The target is a lysozyme from Pseudomonadota.

Target sequence: MSESIRIATPLTKLSEGLRLRSYVCPAGKLTIGYGHTGYDVTPGLTITQERADALLEADLAKALAGVRKYVHVPLTAQQEAALVDFVFNLGAERLRTSTLLRLLNSGNYASVSTQLPRWVYGEVNGKAKRLPGLIVRRRANVAMWETRS

Starting minibinder sequence: MVVEHYDGNTGSLLGIYTESGKSERVDRSKYDYVWIVALEDEELLANLDVFRDGSVDVDQMRASKDEIREIVEILKELGLPVSFEELLKHRQ

In silico complex, binder last:
């Protein structure tokens, strides 16, 4: 397990919460565990805690791969973990096309602390609304980003 | 329509444009870029940055063509002119 995944895991667990029986999330997707979606999630599916942890680790590894694909400047483990949680929550495509990424890849590390808090709009019945849970999560991403190694 | 505008570097609020209230024009020379959030009934329409050189980055564009025209006119009033065509290409 990479250090950045180890660092990100508690925040991602807290922010996503745990469900051991599949449900439909507000965005209309079948979901289980710690925010896991995909073709492997069917109505009525039940998993163990151990399976939920394994899915989370795999999903975080996928998020890390996205971060490393698009970020072309050095990151500390804390900085990488902040972006891992960001990509887990919002997807690698959001990172790829963001002002955040363009500024970071130009060497502007400080800008990430002001760019992260703007990502607070989530889908509620087809409309993008400012969500208190996302505000809290972005603050945690900023705190992680700003942590000295 | 509501248009919030912020110092891009600090995140500090510069003003909120509403139809009933006037916002002061932004002195764009004071900022590397200005972060813009356009809203209708608290729904996000656009999330973008206007840079000092006039270039634009668009993080999210959910606005209709007509709403983009309105955003362009509001930004012009704020001293932050942007190209309608530049914003329109992000409507995907």
């Amino acid at each position: 397990m990479s250090e950045s995944i180890r660092i990100a895991t508690p925040l991602t667990k807290l922010s996503e919460g745990l469900r051991l029986r599949s449900y439909v999330c507000p965005a209309g997707k079948l979901t289980i565990g710690y925010g896991h979606t995909g073709y492997d999630v069917t109505p009525g599916l039940t998993i163990t805690q151990e399976r939920a942890d394994a899915l989370l680790e795999a999903d975080l590894a996928k998020a890390l791969a996205g971060v490393r694909k698009y970020v072309h400047v050095p990151l500390t483990a804390q900085q990488e973990a902040a972006l891992v949680d960001f990509v887990f929550n919002l997807g690698a495509e959001r990172l790829r096309t963001s002002t955040l990424l363009r500024l970071l890849n130009s060497g502007n590390y400080a800008s990430v602390s002001t760019q992260l808090p703007r990502w607070v709009y989530g889908e509620v019945n087809g409309k993008a609304k400012r969500l208190p849970g996302l505000i809290v999560r972005r603050r945690a991403n900023v705190a992680m980003w700003e942590t000295r190694s | 329509m509501v248009v919030e505008h912020y110092d891009g570097n600090t995140g500090s609020l510069l003003g909120i444009y509403t139809e009933s209230g006037k916002s002061e024009r932004v002195d764009r020379s004071k900022y590397d870029y200005v972060w813009i959030v356009a809203l209708e009934d608290e729904e996000l329409l656009a999330n973008l940055d206007v840079f000092r050189d006039g270039s634009v980055d668009v993080d999210q564009m959910r606005a209709s063509k007509d709403e983009i025209r309105e955003i362009v006119e509001i930004l012009k009033e704020l001293g932050l002119p942007v190209s309608f065509e530049e914003l329109l290409k992000h409507r995907q």

Every structure here is predicted and every effect comes from comparing modelled interfaces, so nothing has been measured.

What happens with V58T, in the binder's fifth strand? Predicted binding is essentially unchanged, and the starting design remains the baseline, the best so far. Valine only grazes the target's T97, and so does threonine, which has a similar shape and finds no partner there for its hydroxyl.

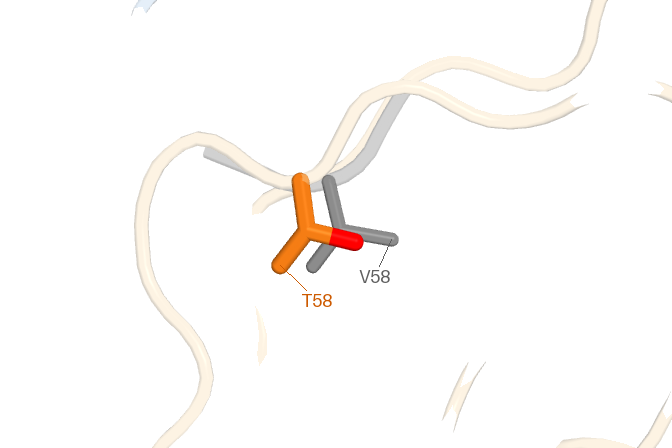
V58T, with no target residue near enough to draw; close-ups show the old side chain in gray, the new in orange and target residues in blue. Here and below, any dashes link polar atoms that lie close in one sampled model; only those that persist from model to model count as bonds in the text.

How does D59T fare, one position along? It is predicted to destabilize the complex. The aspartate hydrogen-bonds to both the backbone and side chain of the target's T99, forms a salt bridge with R118 and rests against W119. Threonine keeps only the W119 contact, while the binder's Q60 loses its own contact with that ring. A single hydroxyl seems unable to replace a carboxylate that serves several partners.

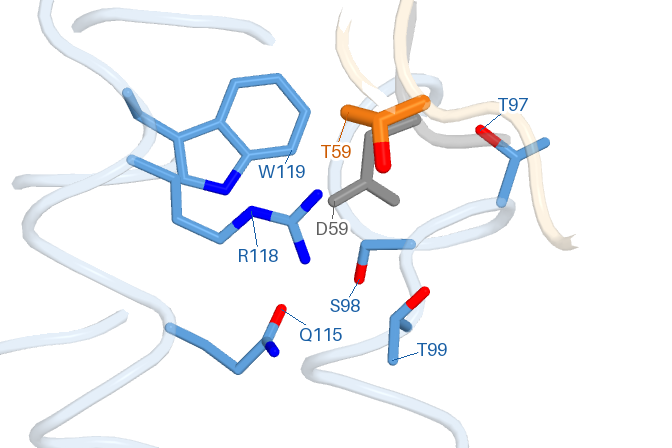
D59T beside target residues T99, R118 and W119.

What about Y33V, in the third strand? This mutation is predicted to be severely damaging. Tyrosine lies against the target's L103 and hydrogen-bonds to Q115, whereas valine makes no lasting contact. The binder's D59 also loses its bonds to T99 and R118, pairing with the target's R94 instead. New contacts from binder G8 to Q115 and binder L44 to A128 do not compensate. The long aromatic side chain probably helps seat the surrounding interface.

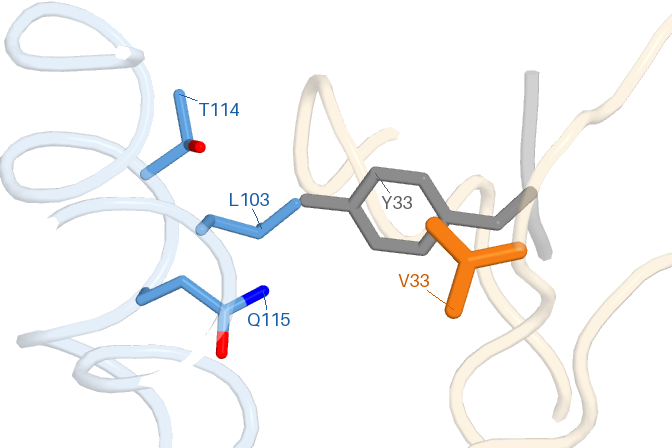
Y33V with target residues L103, T114 and Q115.

Where does E43L, in the fourth strand, leave us? Predicted binding is reduced. Glutamate lies along the target's K127; leucine touches both K127 and K129, and the binder's L44 gains packing against A128. Why would more contact be less favorable? Both lysines are positively charged, so an acid probably suits their surroundings better than a hydrocarbon does.

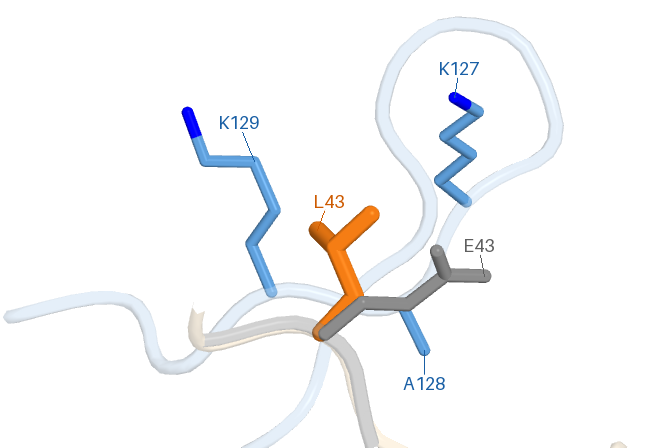
E43L alongside the target's K127, A128 and K129.

Back at position 59, what does D59S do? It is expected to hurt. Like threonine, serine touches the target's W119 but gives up the bonds to T99 and R118. The design falls behind even though binder L44 now meets A128 and the backbone of binder L48 bonds to R118. Since serine is unbranched, the shared problem is more likely the missing carboxylate than threonine's shape.

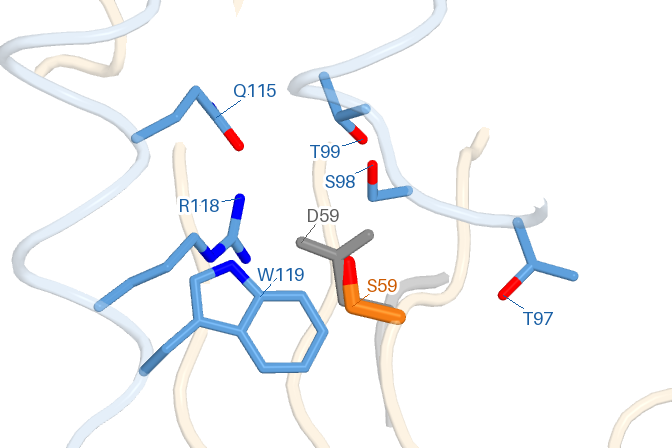
D59S near T99, R118 and W119 of the target.

How much does side-chain length matter in E4D, on the first strand? The mutation is predicted to be damaging. Glutamate forms a salt bridge with the target's R130, but aspartate holds no stable contact with the target. The charge is the same, which suggests that being one methylene shorter leaves it out of reach.

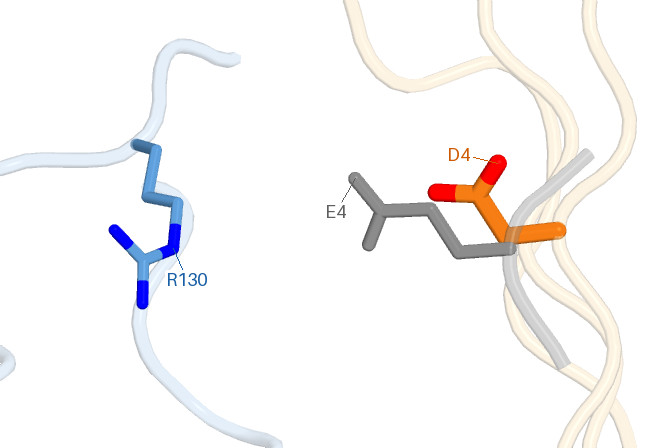
E4D and the target's R130.

What follows from Q60E, in the fifth strand? This change is predicted to be tolerated, with no clear gain. Glutamine packs against the target's W119, while glutamate instead forms a salt bridge with R94. The binder's R62 also ends up near R94, placing two positive charges together. The new attraction may be offset by that repulsion and the lost packing.

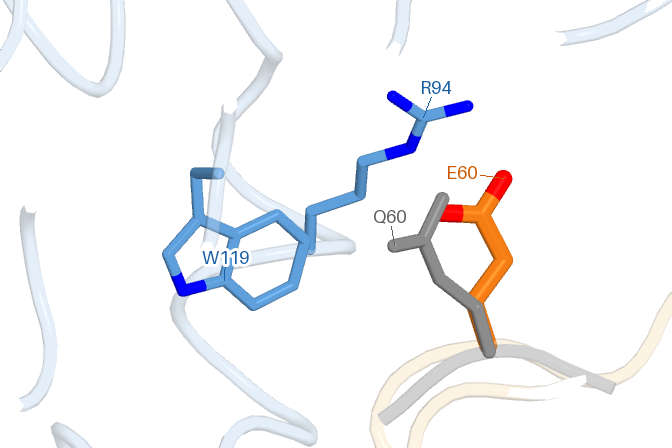
Q60E with target residues R94 and W119.

And L44D, in the fourth strand? It is predicted to destabilize the complex greatly. Leucine packs against the target's Y121, and its backbone hydrogen-bonds to the backbone of A128. With aspartate, the binder cannot be placed reliably, so there are no new contacts to interpret. A plausible cause is the cost of stripping water from a charge to set it against an aromatic ring.

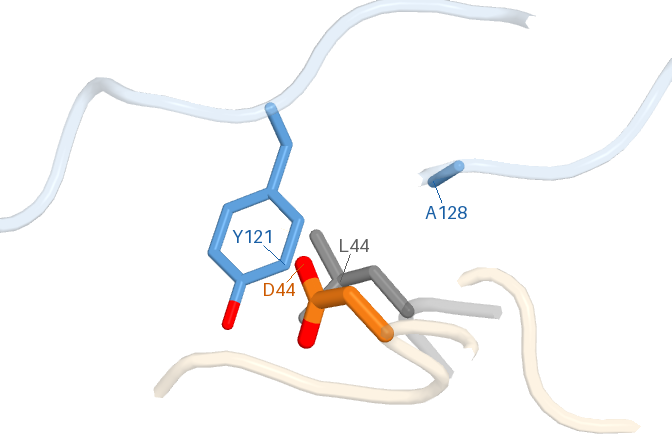
L44D shown with the target's Y121 and A128.

What does the same position make of L44F? Predicted binding is reduced, though less drastically. Phenylalanine keeps the contact with the target's Y121 and the backbone bond to A128, and adds packing against A128. However, the binder's L39 loses its hold on Y121. The site appears to prefer a nonpolar side chain compact enough to share that tyrosine with L39.

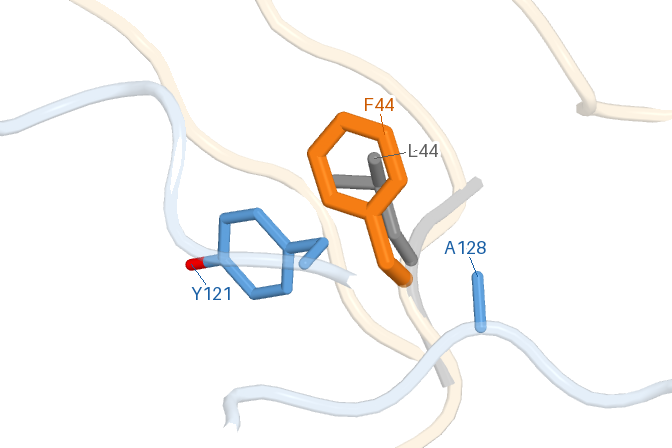
L44F next to target residues Y121 and A128.

Does K65E, in the binder's first helix, make a difference? Predicted binding stays about the same. Neither lysine nor glutamate keeps in contact with the target, which probably explains why even a charge reversal passes unnoticed.

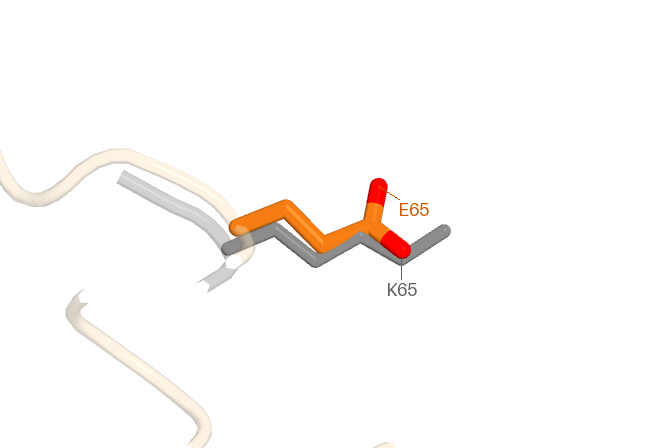
K65E, with no target residue close enough to appear.

How does D59E compare with the baseline? It is predicted to be tolerated, without any real advantage. Glutamate preserves both hydrogen bonds to the target's T99, the R118 salt bridge and the W119 contact. It adds packing against S98, T99 and R118, and binder L44 picks up A128. Set beside serine and threonine, this points to the carboxylate as the useful feature, with either length acceptable. The baseline is still the starting design.

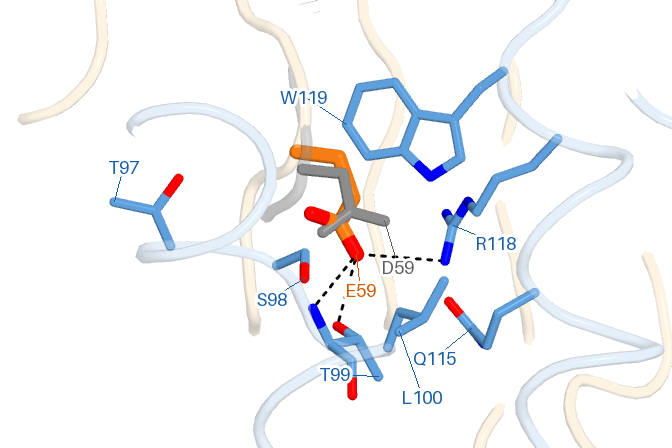
D59E among target residues S98, T99, R118 and W119.

What comes of N47Q, in the fourth strand? This mutation is predicted to stabilize the complex, and the design becomes the new baseline. Asparagine hydrogen-bonds to the side chain of the target's R118, whereas glutamine bonds to that residue's backbone. The extra methylene presumably brings the amide within reach of a partner that is less mobile than the tip of an arginine.

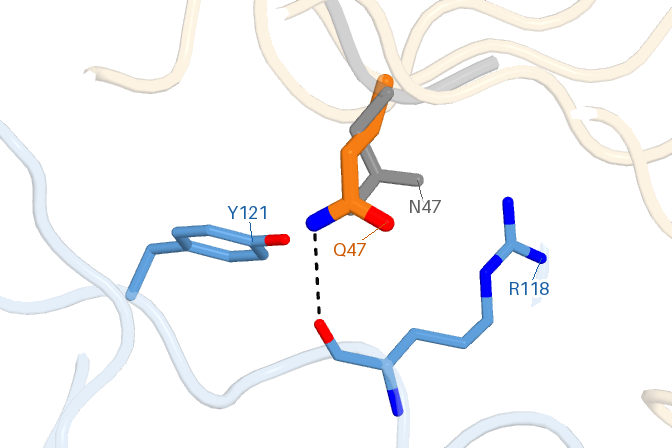
N47Q with the target's R118 and Y121.

With Q47 carried forward, what is the effect of N9D, in a binder loop? Predicted binding is effectively unchanged. Both asparagine and aspartate merely brush the target's T114, so the added charge has no evident partner. The binder's D57 stops packing against the target's R102, at no apparent cost.

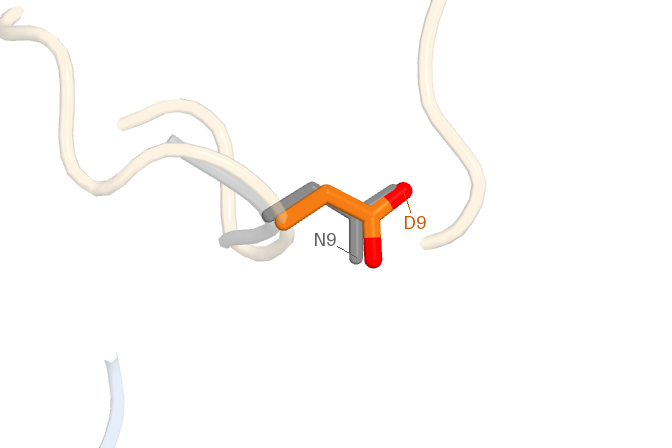
N9D, with no target residue within drawing range.

Returning to position 43, how does E43D behave? It is expected neither to help nor to hurt. Aspartate keeps the contact with the target's K127 and adds a salt bridge to K129, while binder D59 loses its hydrogen bond to the side chain of T99. These changes may cancel. That either acid serves, while leucine falls behind, supports a preference for negative charge near these lysines.

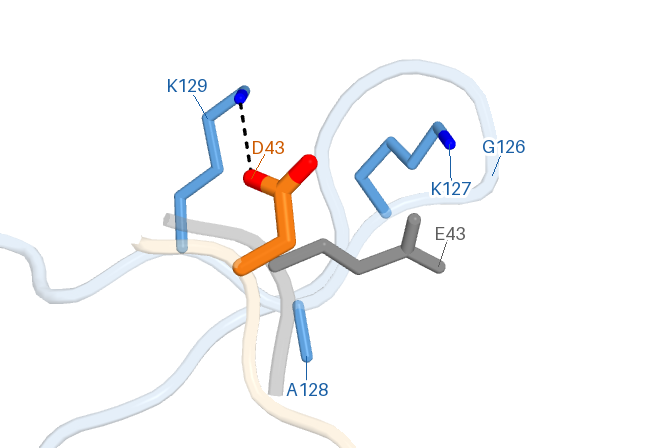
E43D beside the target's K127 and K129.

What about E42P, in the loop just before it? The mutation is predicted to be damaging. Glutamate only skims the target's A128 and K129, and proline skims A128 alone. Further along, the binder's Q47 loses its bond to the backbone of R118. Proline restricts the backbone and might shift the adjoining strand, although such faint direct contacts cannot settle the cause.

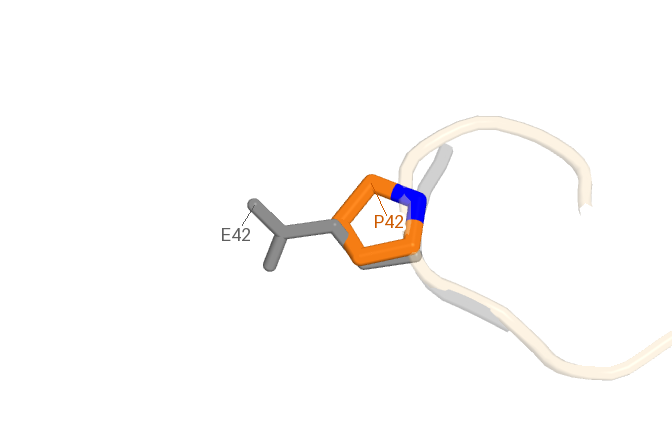
E42P, with no target residue near enough to be shown.

What does Q92W do at the binder's C-terminus? Predicted binding holds roughly level, so the baseline stays. Glutamine has only a glancing contact with the target's R94, and tryptophan finds no lasting partner despite its size. The bond from binder Q47 to the R118 backbone disappears here too, so its loss alone is unlikely to explain the proline result.

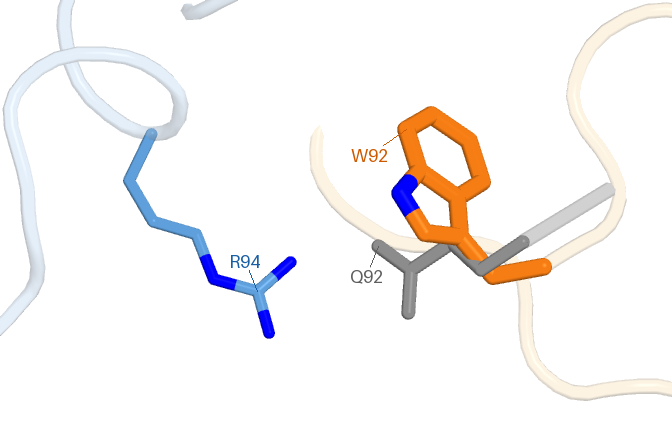
Q92W and the target's R94.

How does D49N turn out, in the fourth strand? It is predicted to be advantageous and is kept in the baseline. Aspartate packs against the target's T99, hydrogen-bonds to it and forms a salt bridge with R118. Asparagine retains both T99 interactions but gives up the salt bridge, and binder D57 no longer packs against R102. These losses do not explain the gain. Possibly a neutral amide is easier to bury, or eases repulsion from the binder's nearby acids, D57 and D59.

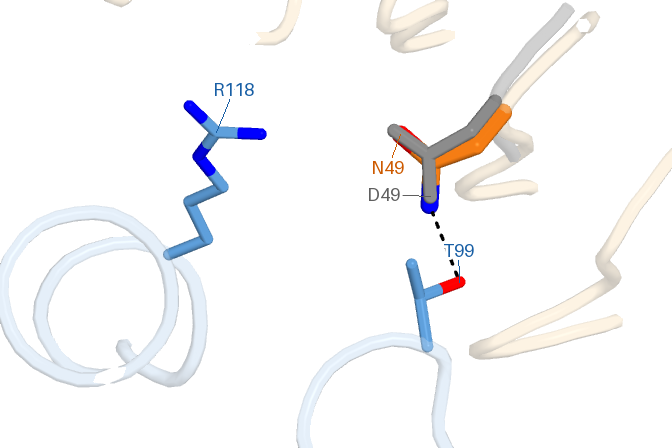
D49N with target residues T99 and R118.

The best design overall carries N47Q+D49N. Its predicted binding is greatly improved over the start, and its interface is modelled with confidence.

Final sequence: MVVEHYDGNTGSLLGIYTESGKSERVDRSKYDYVWIVALEDEELLAQLNVFRDGSVDVDQMRASKDEIREIVEILKELGLPVSFEELLKHRQ

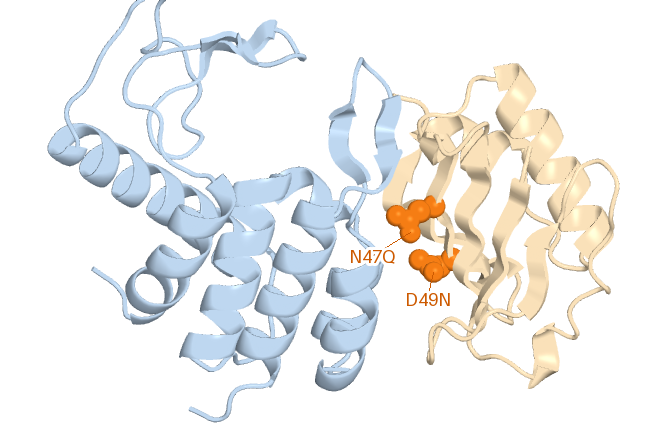
The whole final complex, with the target in pale blue, the binder in pale orange and the side chains that differ from the start as orange spheres.

So what does this target want from a binder? The predictions favor tyrosine at binder position 33, spanning the target's L103 and Q115, and leucine at 44, sharing Y121 with L39 while its backbone pairs with A128. Shrinking the first to valine or making the second acidic brings the largest predicted losses, and phenylalanine at 44 is also unfavorable.

Among polar positions, the predictions favor either acid at 59, facing the target's T99, and either acid at 43, beside K127 and K129. Glutamate is preferred to aspartate at 4, although its salt bridge to R130 is not seen in the final model. Neutral amides do best at the improved sites: glutamine at 47 for the R118 backbone and asparagine at 49 for T99. Indeed, the final model has no salt bridge to R118, which instead meets the binder's W35, Q47 and G8 backbone.

That model also has binder F51 against R102, D57 bonding to T99 and R102, Q60 against W119, and R62 engaging E123, G126 and A128; of these, only Q60 is varied here. The predictions argue against small hydroxyl side chains at 59, leucine at 43 and proline at 42, while the substitutions tried at 9, 58, 60, 65 and 92 make little difference.